Fitting a minibinder to a DUF4280 protein

A phenylalanine sits in a loop of the target, a DUF4280 domain-containing protein, with a serine, a glycine and a valine close by. Around it lies a largely hydrophobic site rich in leucine and proline, which a 68-residue minibinder was modelled to cover with four strands and their loops. All structures here were computed, and every change in binding is a prediction rather than a measurement.

The target sequence: MSKPAATSTALMLCSFGVAPASLNVLPTSGVLIEGKPAATITDSAPMLNVPPFGMCTSLANPTVAAATAAAMGVLTPMPCIPATTPWVNGATQTLIGGKPALTLGAQCTCANGGVIQILNPGSMTTLEG

The starting binder: DKYSMYVLRNPDDETKIFFISDDGDDWISIIQDKNGRFLLASSEEPYYARRISKKEAIKLIEEMMKKL

Structure prediction before any mutation:
Amino acid sequence: MSKPAATSTALMLCSFGVAPASLNVLPTSGVLIEGKPAATITDSAPMLNVPPFGMCTSLANPTVAAATAAAMGVLTPMPCIPATTPWVNGATQTLIGGKPALTLGAQCTCANGGVIQILNPGSMTTLEG
Amino acid sequence: DKYSMYVLRNPDDETKIFFISDDGDDWISIIQDKNGRFLLASSEEPYYARRISKKEAIKLIEEMMKKL
């Protein structure tokens, strides 16, 4: 099954984040898709590949939990600090630099409980199986 | 302008995010917490979430659904 390829500038959203974030892919593989570095499932480094999603609303985030408790249980967001792991559900048959290509439909998780999804993969016409 | 709406849910937390965006350049997020209270964030101030009423939240969601 072919899925749209993810590139640098892919738009992402975390299920506990208030703002979208753009995927930042370093051009180390030398592979470009529609003029932008092609992403792989290992493009998940916090603050490098995955920038903050604005504020975090997760009570599993200790700073959110502390702020919410101080506000007597009223959810109080705090700045997002991503704690991400590698993407899952990327391409099954396409490798970039020896790593599975990242595609629309892949998920990245954060230690604070957030699930990060790709909203716009950055490619318009490139499909990867 | 092409706007899309996304609904992200956290079943264990009961938090929902209604995210409406013109491909990331112009966006709003409406966050409903587990107690039914609402926050609003936007591309204008992504590091500040403002409390809004339920009536405001529903109105904003309904208005933005007309852009889809």
């Amino acid at each position: 099954m072919s899925k749209p390829a993810a590139t640098s500038t892919a738009l992402m959203l975390c299920s506990f984040g208030v703002a979208p974030a753009s995927l930042n892919v370093l051009p180390t593989s030398g592979v470009l898709i529609e003029g932008k570095p092609a992403a792989t499932i290992t493009d998940s480094a916090p603050m490098l590949n995955v920038p903050p999603f604005g504020m975090c609303t997760s009570l599993a985030n200790p700073t959110v939990a502390a702020a919410t408790a101080a506000a007597m249980g009223v959810l109080t967001p705090m700045p997002c600090i991503p704690a991400t792991t590698p993407w899952v559900n990327g391409a099954t048959q396409t490798l970039i630099g020896g790593k599975p290509a990242l595609t629309l439909g892949a998920q990245c998780t954060c230690a604070n409980g957030g699930v990060i999804q790709i909203l716009n993969p950055g490619s318009m016409t490139t499909l990867e199986g | 302008d092409k706007y899309s709406m996304y609904v992200l849910r956290n079943p264990d937390d009961e938090t929902k995010i209604f995210f409406i965006s013109d491909d990331g350049d112009d966006w709003i997020s409406i966050i409903q917490d587990k107690n039914g209270r609402f926050l609003l964030a936007s591309s204008e101030e992504p590091y500040y979430a403002r409390r809004i009423s339920k009536k405001e939240a529903i109105k904003l969601i309904e208005e933005m659904m007309k852009k889809l």

Each mutant was compared with the template, the best design so far, which was initially the starting binder.

The substitution G24->N, in a binder loop, was predicted to impair binding. Glycine had grazed target L11, whereas asparagine found no steady partner. Neighbouring binder D23 also lost its hydrogen bond to target N120, a possible source of the cost.

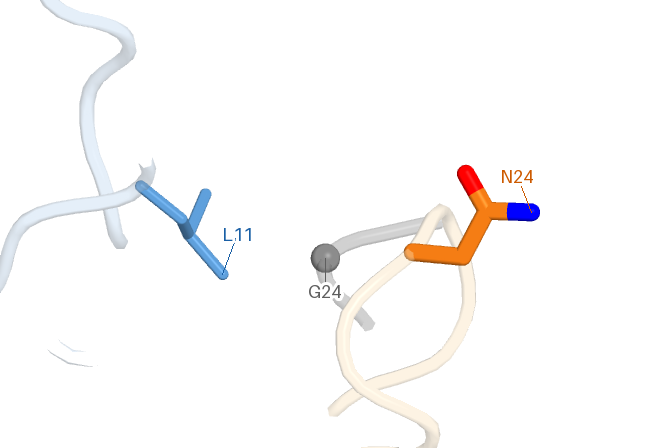
G24->N near target L11, with the old side chain gray, the new one orange and target residues blue. Each close-up shows one of several predicted models, with close polar atoms joined by dashes; a bond that most other predictions lack is treated as absent in the text.

I31->Y, on the binder's third strand, was predicted to be very damaging. Isoleucine had rested against target V18, and the mutant could not be placed reliably. A large ring may have crowded this spot.

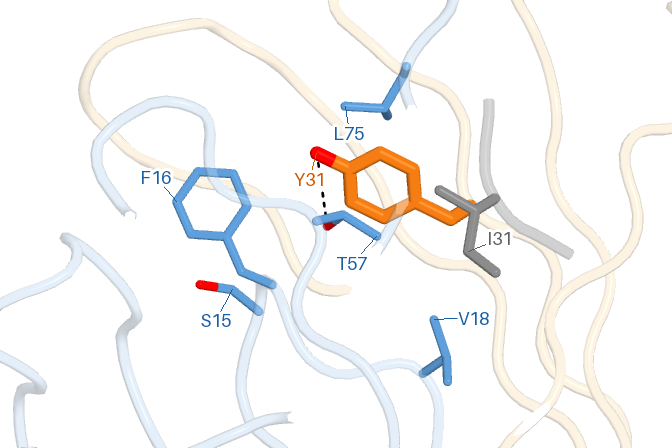
I31->Y with target S15, F16, V18, T57 and L75.

On the second strand, F19->Y was predicted to impair binding severely. Phenylalanine had nestled among target L13, P20 and L119. No dependable complex emerged, but burying a hydroxyl among those nonpolar side chains could be costly.

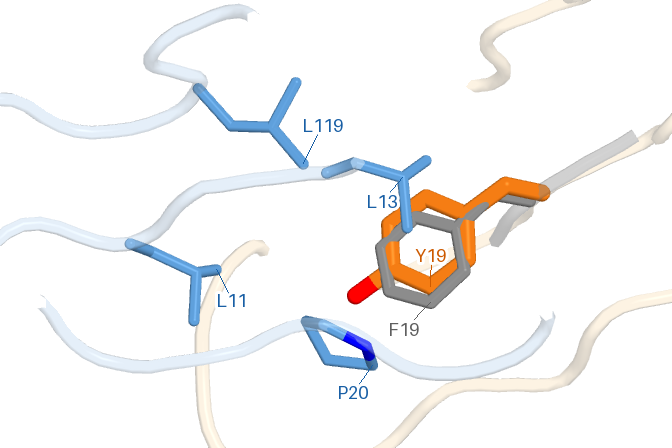
F19->Y with target L11, L13, P20 and L119.

Together, D23->T, D33->M and L39->M were predicted to be damaging. The methionines preserved contact with target L75 and P77, but threonine gave up the hydrogen bond to target N120. Binder R51 also lost its bond to the L75 backbone, so missing polar contacts may have mattered.

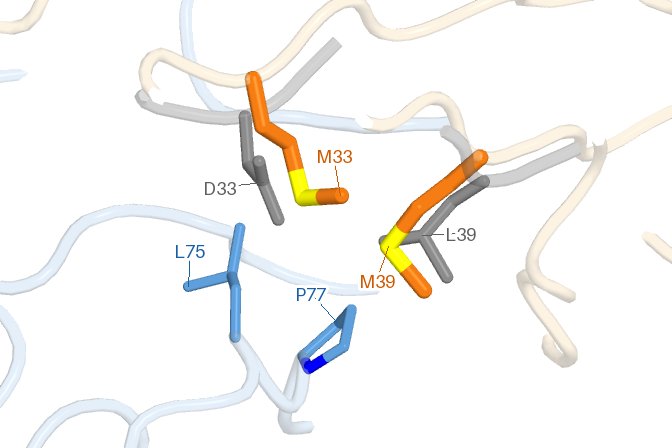
L39->M and D33->M beside target L75 and P77.

Combining S29->T, R37->V and P46->L was predicted to impair binding greatly. Binder S29 had hydrogen-bonded to the backbone of target V18, R37 had leaned on target V74, and P46 had made only glancing contacts. With the mutant's placement uncertain, no single substitution could be blamed.

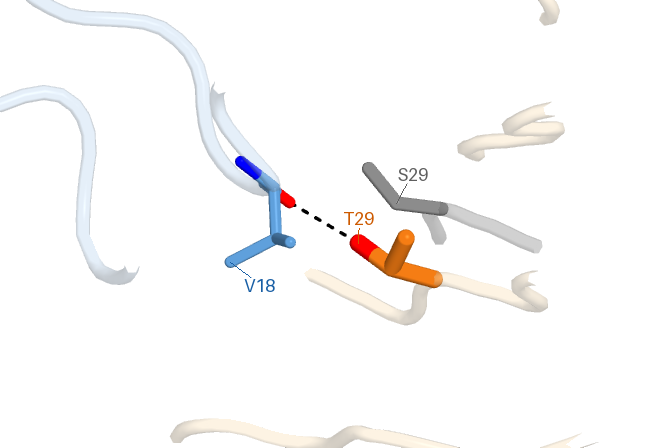
S29->T beside target V18.

The mutant with L8->W, N10->E and R37->V was predicted to be highly damaging, and gave no trustworthy complex. On the binder's first strand, L8 had touched target L13 and S15, while N10 had hydrogen-bonded to the side chain and backbone of S15. Glutamate lacks asparagine's hydrogen-bond donor, though tryptophan's bulk or valine's short reach could also have contributed.

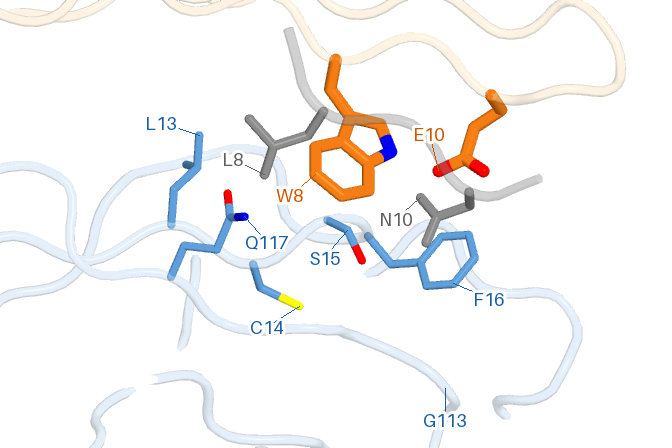
L8->W and N10->E with target L13, C14, S15, F16, G113 and Q117.

R51->M, in a binder loop, was predicted to impair binding. Arginine had hydrogen-bonded to the backbone of target L75. Methionine's side chain cannot donate such a bond and only brushed target V74. New packing between binder L39 and target L75 apparently did not compensate.

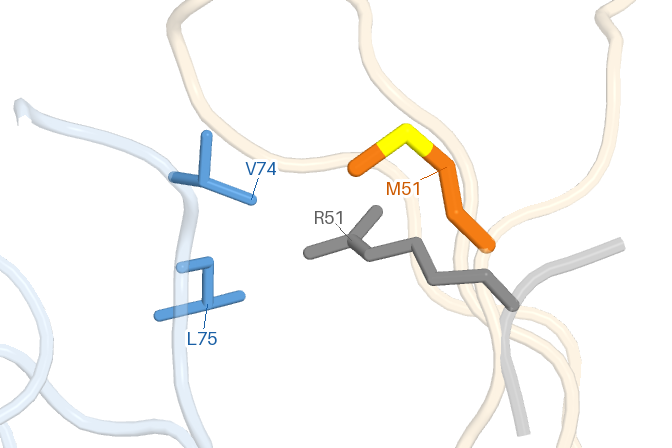
R51->M near target V74 and L75.

Making Y6->W, L8->Y and D33->Q at once was predicted to be damaging. Tryptophan added contact with target L13, tyrosine hydrogen-bonded to target Q117, and glutamine bonded to the backbone of target L75. However, the binder shifted and its N10 lost part of its hold on target S15, which may have outweighed those gains.

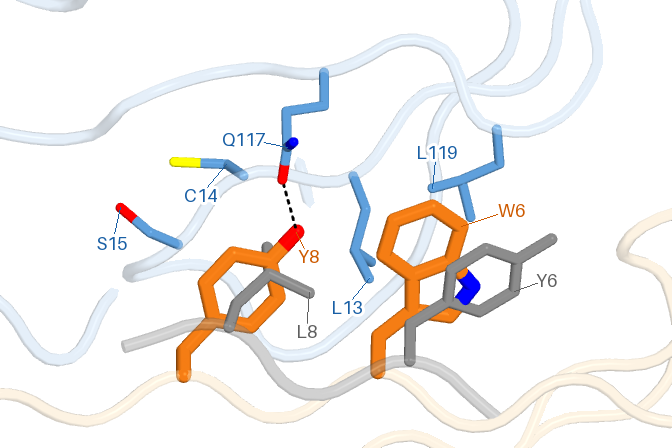
L8->Y and Y6->W with target L13, C14, S15, Q117 and L119.

On the third strand, W27->F was predicted to impair binding. Tryptophan had spanned target V18, A19 and P20. The smaller ring no longer reached V18, suggesting that the indole's breadth was useful.

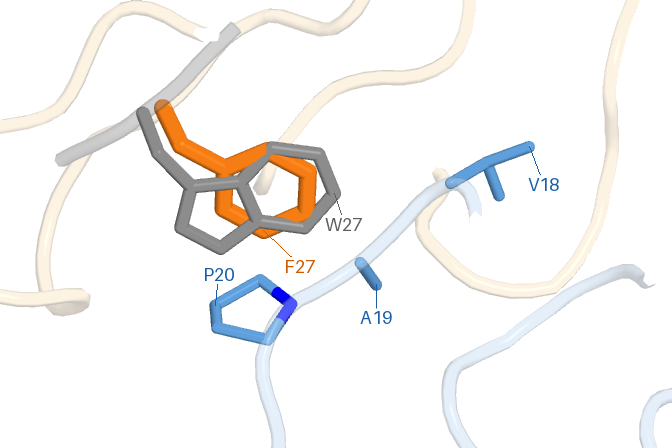
W27->F against target V18, A19 and P20.

D23->E, D33->A and N35->F were jointly predicted to be very damaging. The original residues had, respectively, hydrogen-bonded to target N120, rested on L75 and skimmed G73. The mutant had no reliable bound arrangement, leaving the cause unresolved.

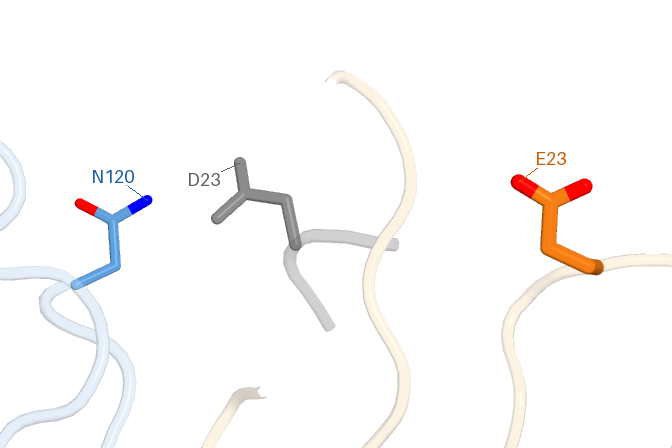
D23->E near target N120, laid onto the template's pose.

The combination of T15->V, F19->D and N35->S was predicted to impair binding sharply, with no convincing complex. Binder T15 and N35 had hardly touched the target. The likeliest suspect was aspartate, which put a charge where phenylalanine had met hydrophobic target L13, P20 and L119.

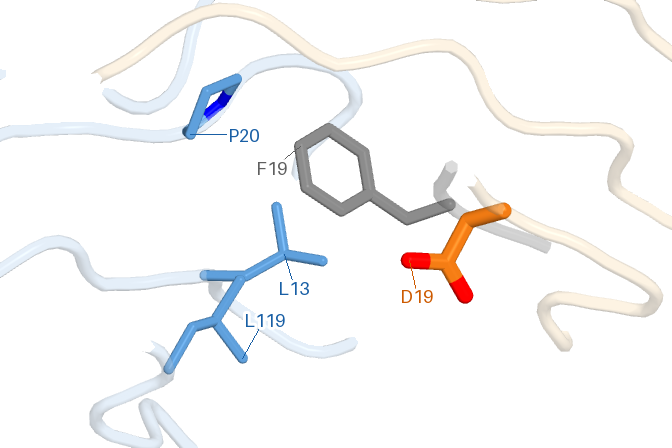
F19->D laid onto the template's pose, with target L13, P20 and L119.

D13->N, I31->V and D33->H were predicted to be tolerated, leaving binding about level, and were not kept. Asparagine let go of target F16, valine only grazed target V18, and histidine stayed on target L75. As the binder shifted, its E14 picked up target F16 and T57, perhaps offsetting the losses.

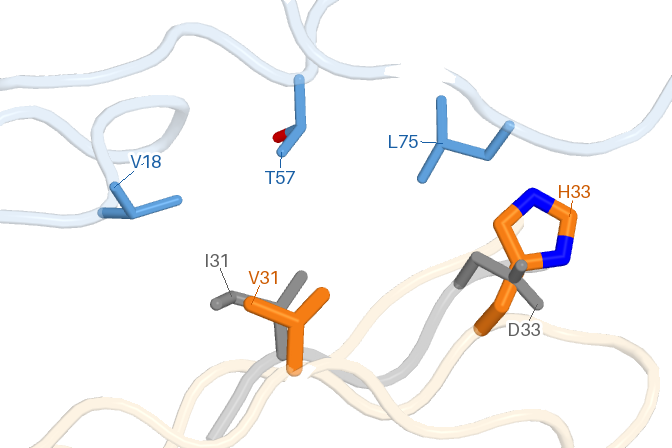
I31->V and D33->H with target V18, T57 and L75.

By itself, I31->F was predicted to be damaging. The ring retained target V18 and reached T57, but the binder moved, its D13 and I17 leaving target F16 and its F19 leaving target L13. As with tyrosine, extra bulk seemed hard to accommodate here.

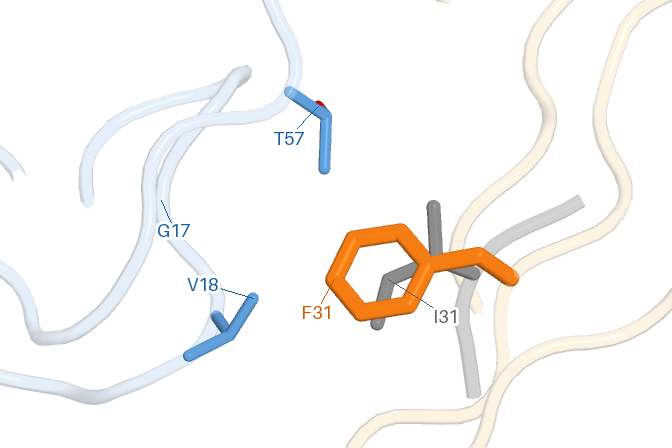
I31->F with target G17, V18 and T57.

Y6->R, on the first strand, was predicted to improve binding, and this mutant became the template. Arginine, whose long hydrocarbon stem can lie against leucine, kept tyrosine's contact with target L119. Elsewhere, binder E14 gained target F16 and a hydrogen bond to T57, while binder K16 bonded to the backbone of target C14. Binder I17 and F19 lost contacts, and F18 now occupied the patch F19 had covered. The second strand had apparently slipped by one residue, so the benefit may have been indirect.

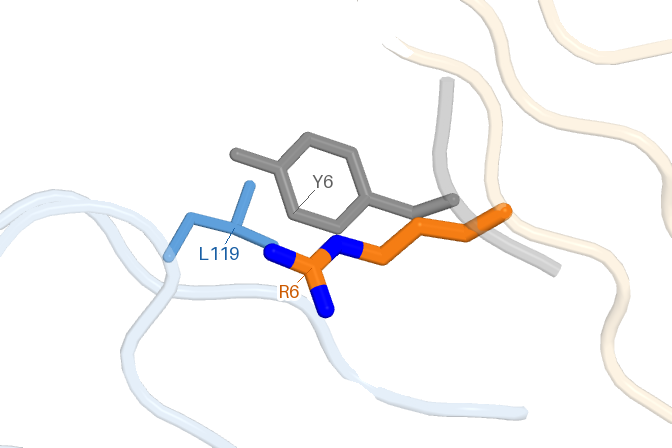
Y6->R against target L119.

On this new template, D22->R, D33->M and N35->H were predicted to impair binding severely. Binder D22 had lacked a steady partner, D33 had rested on target L75, and N35 had brushed target G73. The mutant could not be positioned with confidence, and those modest contacts did not explain so large a loss.

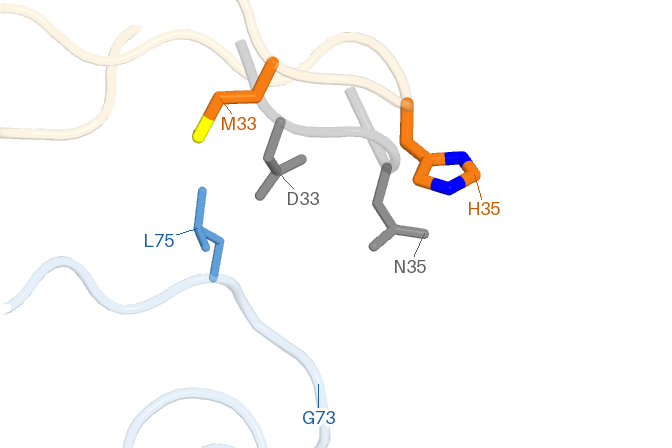
D33->M and N35->H near target G73 and L75.

S29->R, A41->I and A49->R together were predicted to be highly damaging. Binder S29 and A41 had both sat against target V18, with serine bonding to its backbone, while A49 had skimmed target P77. Larger side chains may have prevented this close approach, though no reliable complex was available to show it.

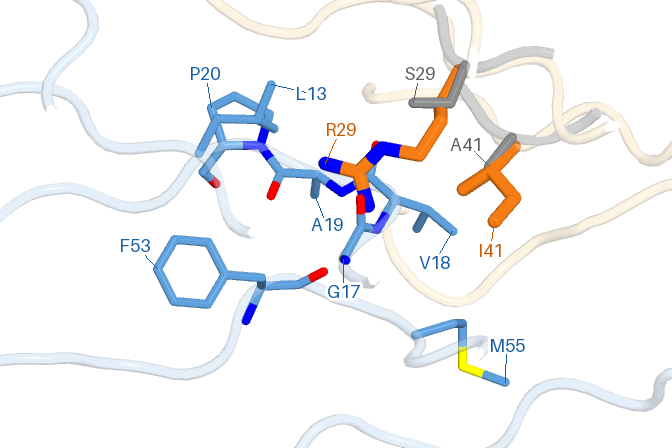
S29->R and A41->I laid onto the template's pose, with target L13, G17, V18, A19, P20, F53 and M55.

The set F18->W, W27->V and Y48->M was predicted to impair binding. The new tryptophan kept target L13 but traded P20 and L119 for G17 and V18. Valine held only target P20, and methionine, like the tyrosine before it, grazed target M55. The reduced coverage at position 27 echoed W27->F, although its share of the cost was not isolated.

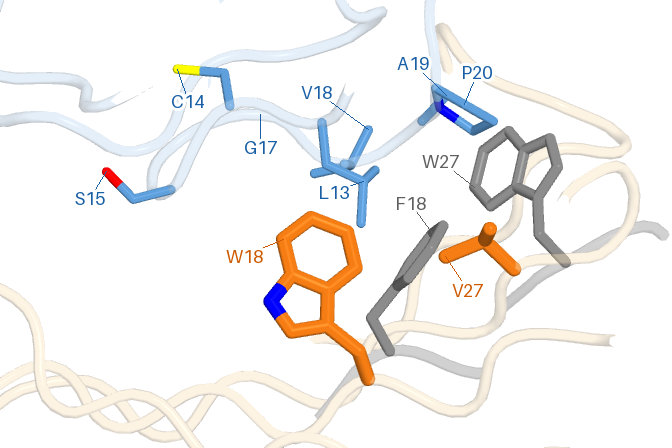
F18->W and W27->V with target L13, C14, S15, G17, V18, A19 and P20.

D13->G, G24->E and I31->T were predicted to be strongly advantageous, and all were kept. Glutamate packed against target L11 and N120 and hydrogen-bonded to N120, perhaps spanning a gap that the shorter asparagine had not. Position 13 still had no steady partner, threonine only brushed target V18, and binder D12 and K16 gained contact with target F16. Glutamate offered the clearest explanation, but its contribution could not be separated from the others.

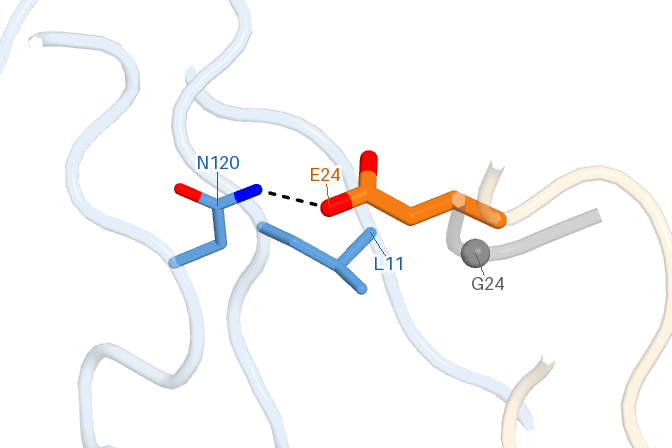
G24->E with target L11 and N120.

The best design overall carried Y6->R, D13->G, G24->E and I31->T. Its interface was modelled with confidence, and it was predicted to bind far better than the starting binder.

Its sequence: DKYSMRVLRNPDGETKIFFISDDEDDWISITQDKNGRFLLASSEEPYYARRISKKEAIKLIEEMMKKL

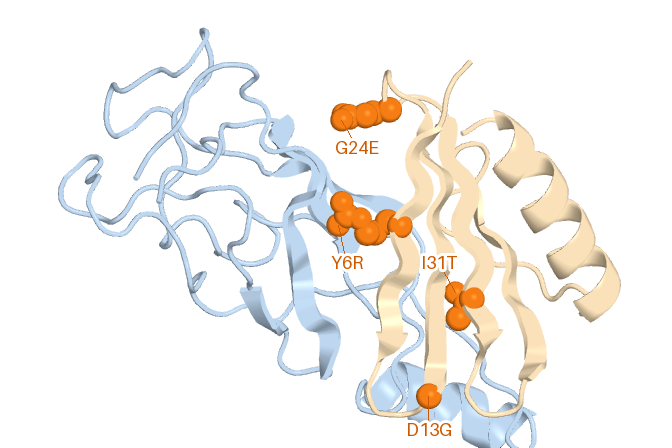
The final complex, with the target pale blue, the binder pale orange and side chains that differ from the start as orange spheres.

The predictions favored a binder that combined hydrophobic coverage with hydrogen bonds to the target's loop backbones. Binder N10 and K16 bonded to target S15, binder S29 to target V18, and binder R51 to target L75, where methionine was a poor replacement. Binder N10, D12, E14 and K16 gathered around target F16, with E14 and K16 also bonding to target T57.

Across the hydrophobic surface, the favored binder residues were a broad tryptophan at 27, nonpolar side chains at 8, 18 and 20, and arginine at 6. Glutamate at 24, long enough to reach target N120, and a compact residue at 31 were supported in combination. The predictions argued against aromatic rings at 31, smaller side chains at 27, and polar groups on the second-strand residue facing target L13, P20 and L119. Less directly, they also disfavored extra bulk at binder 29 and 41, where small side chains lay close to target V18.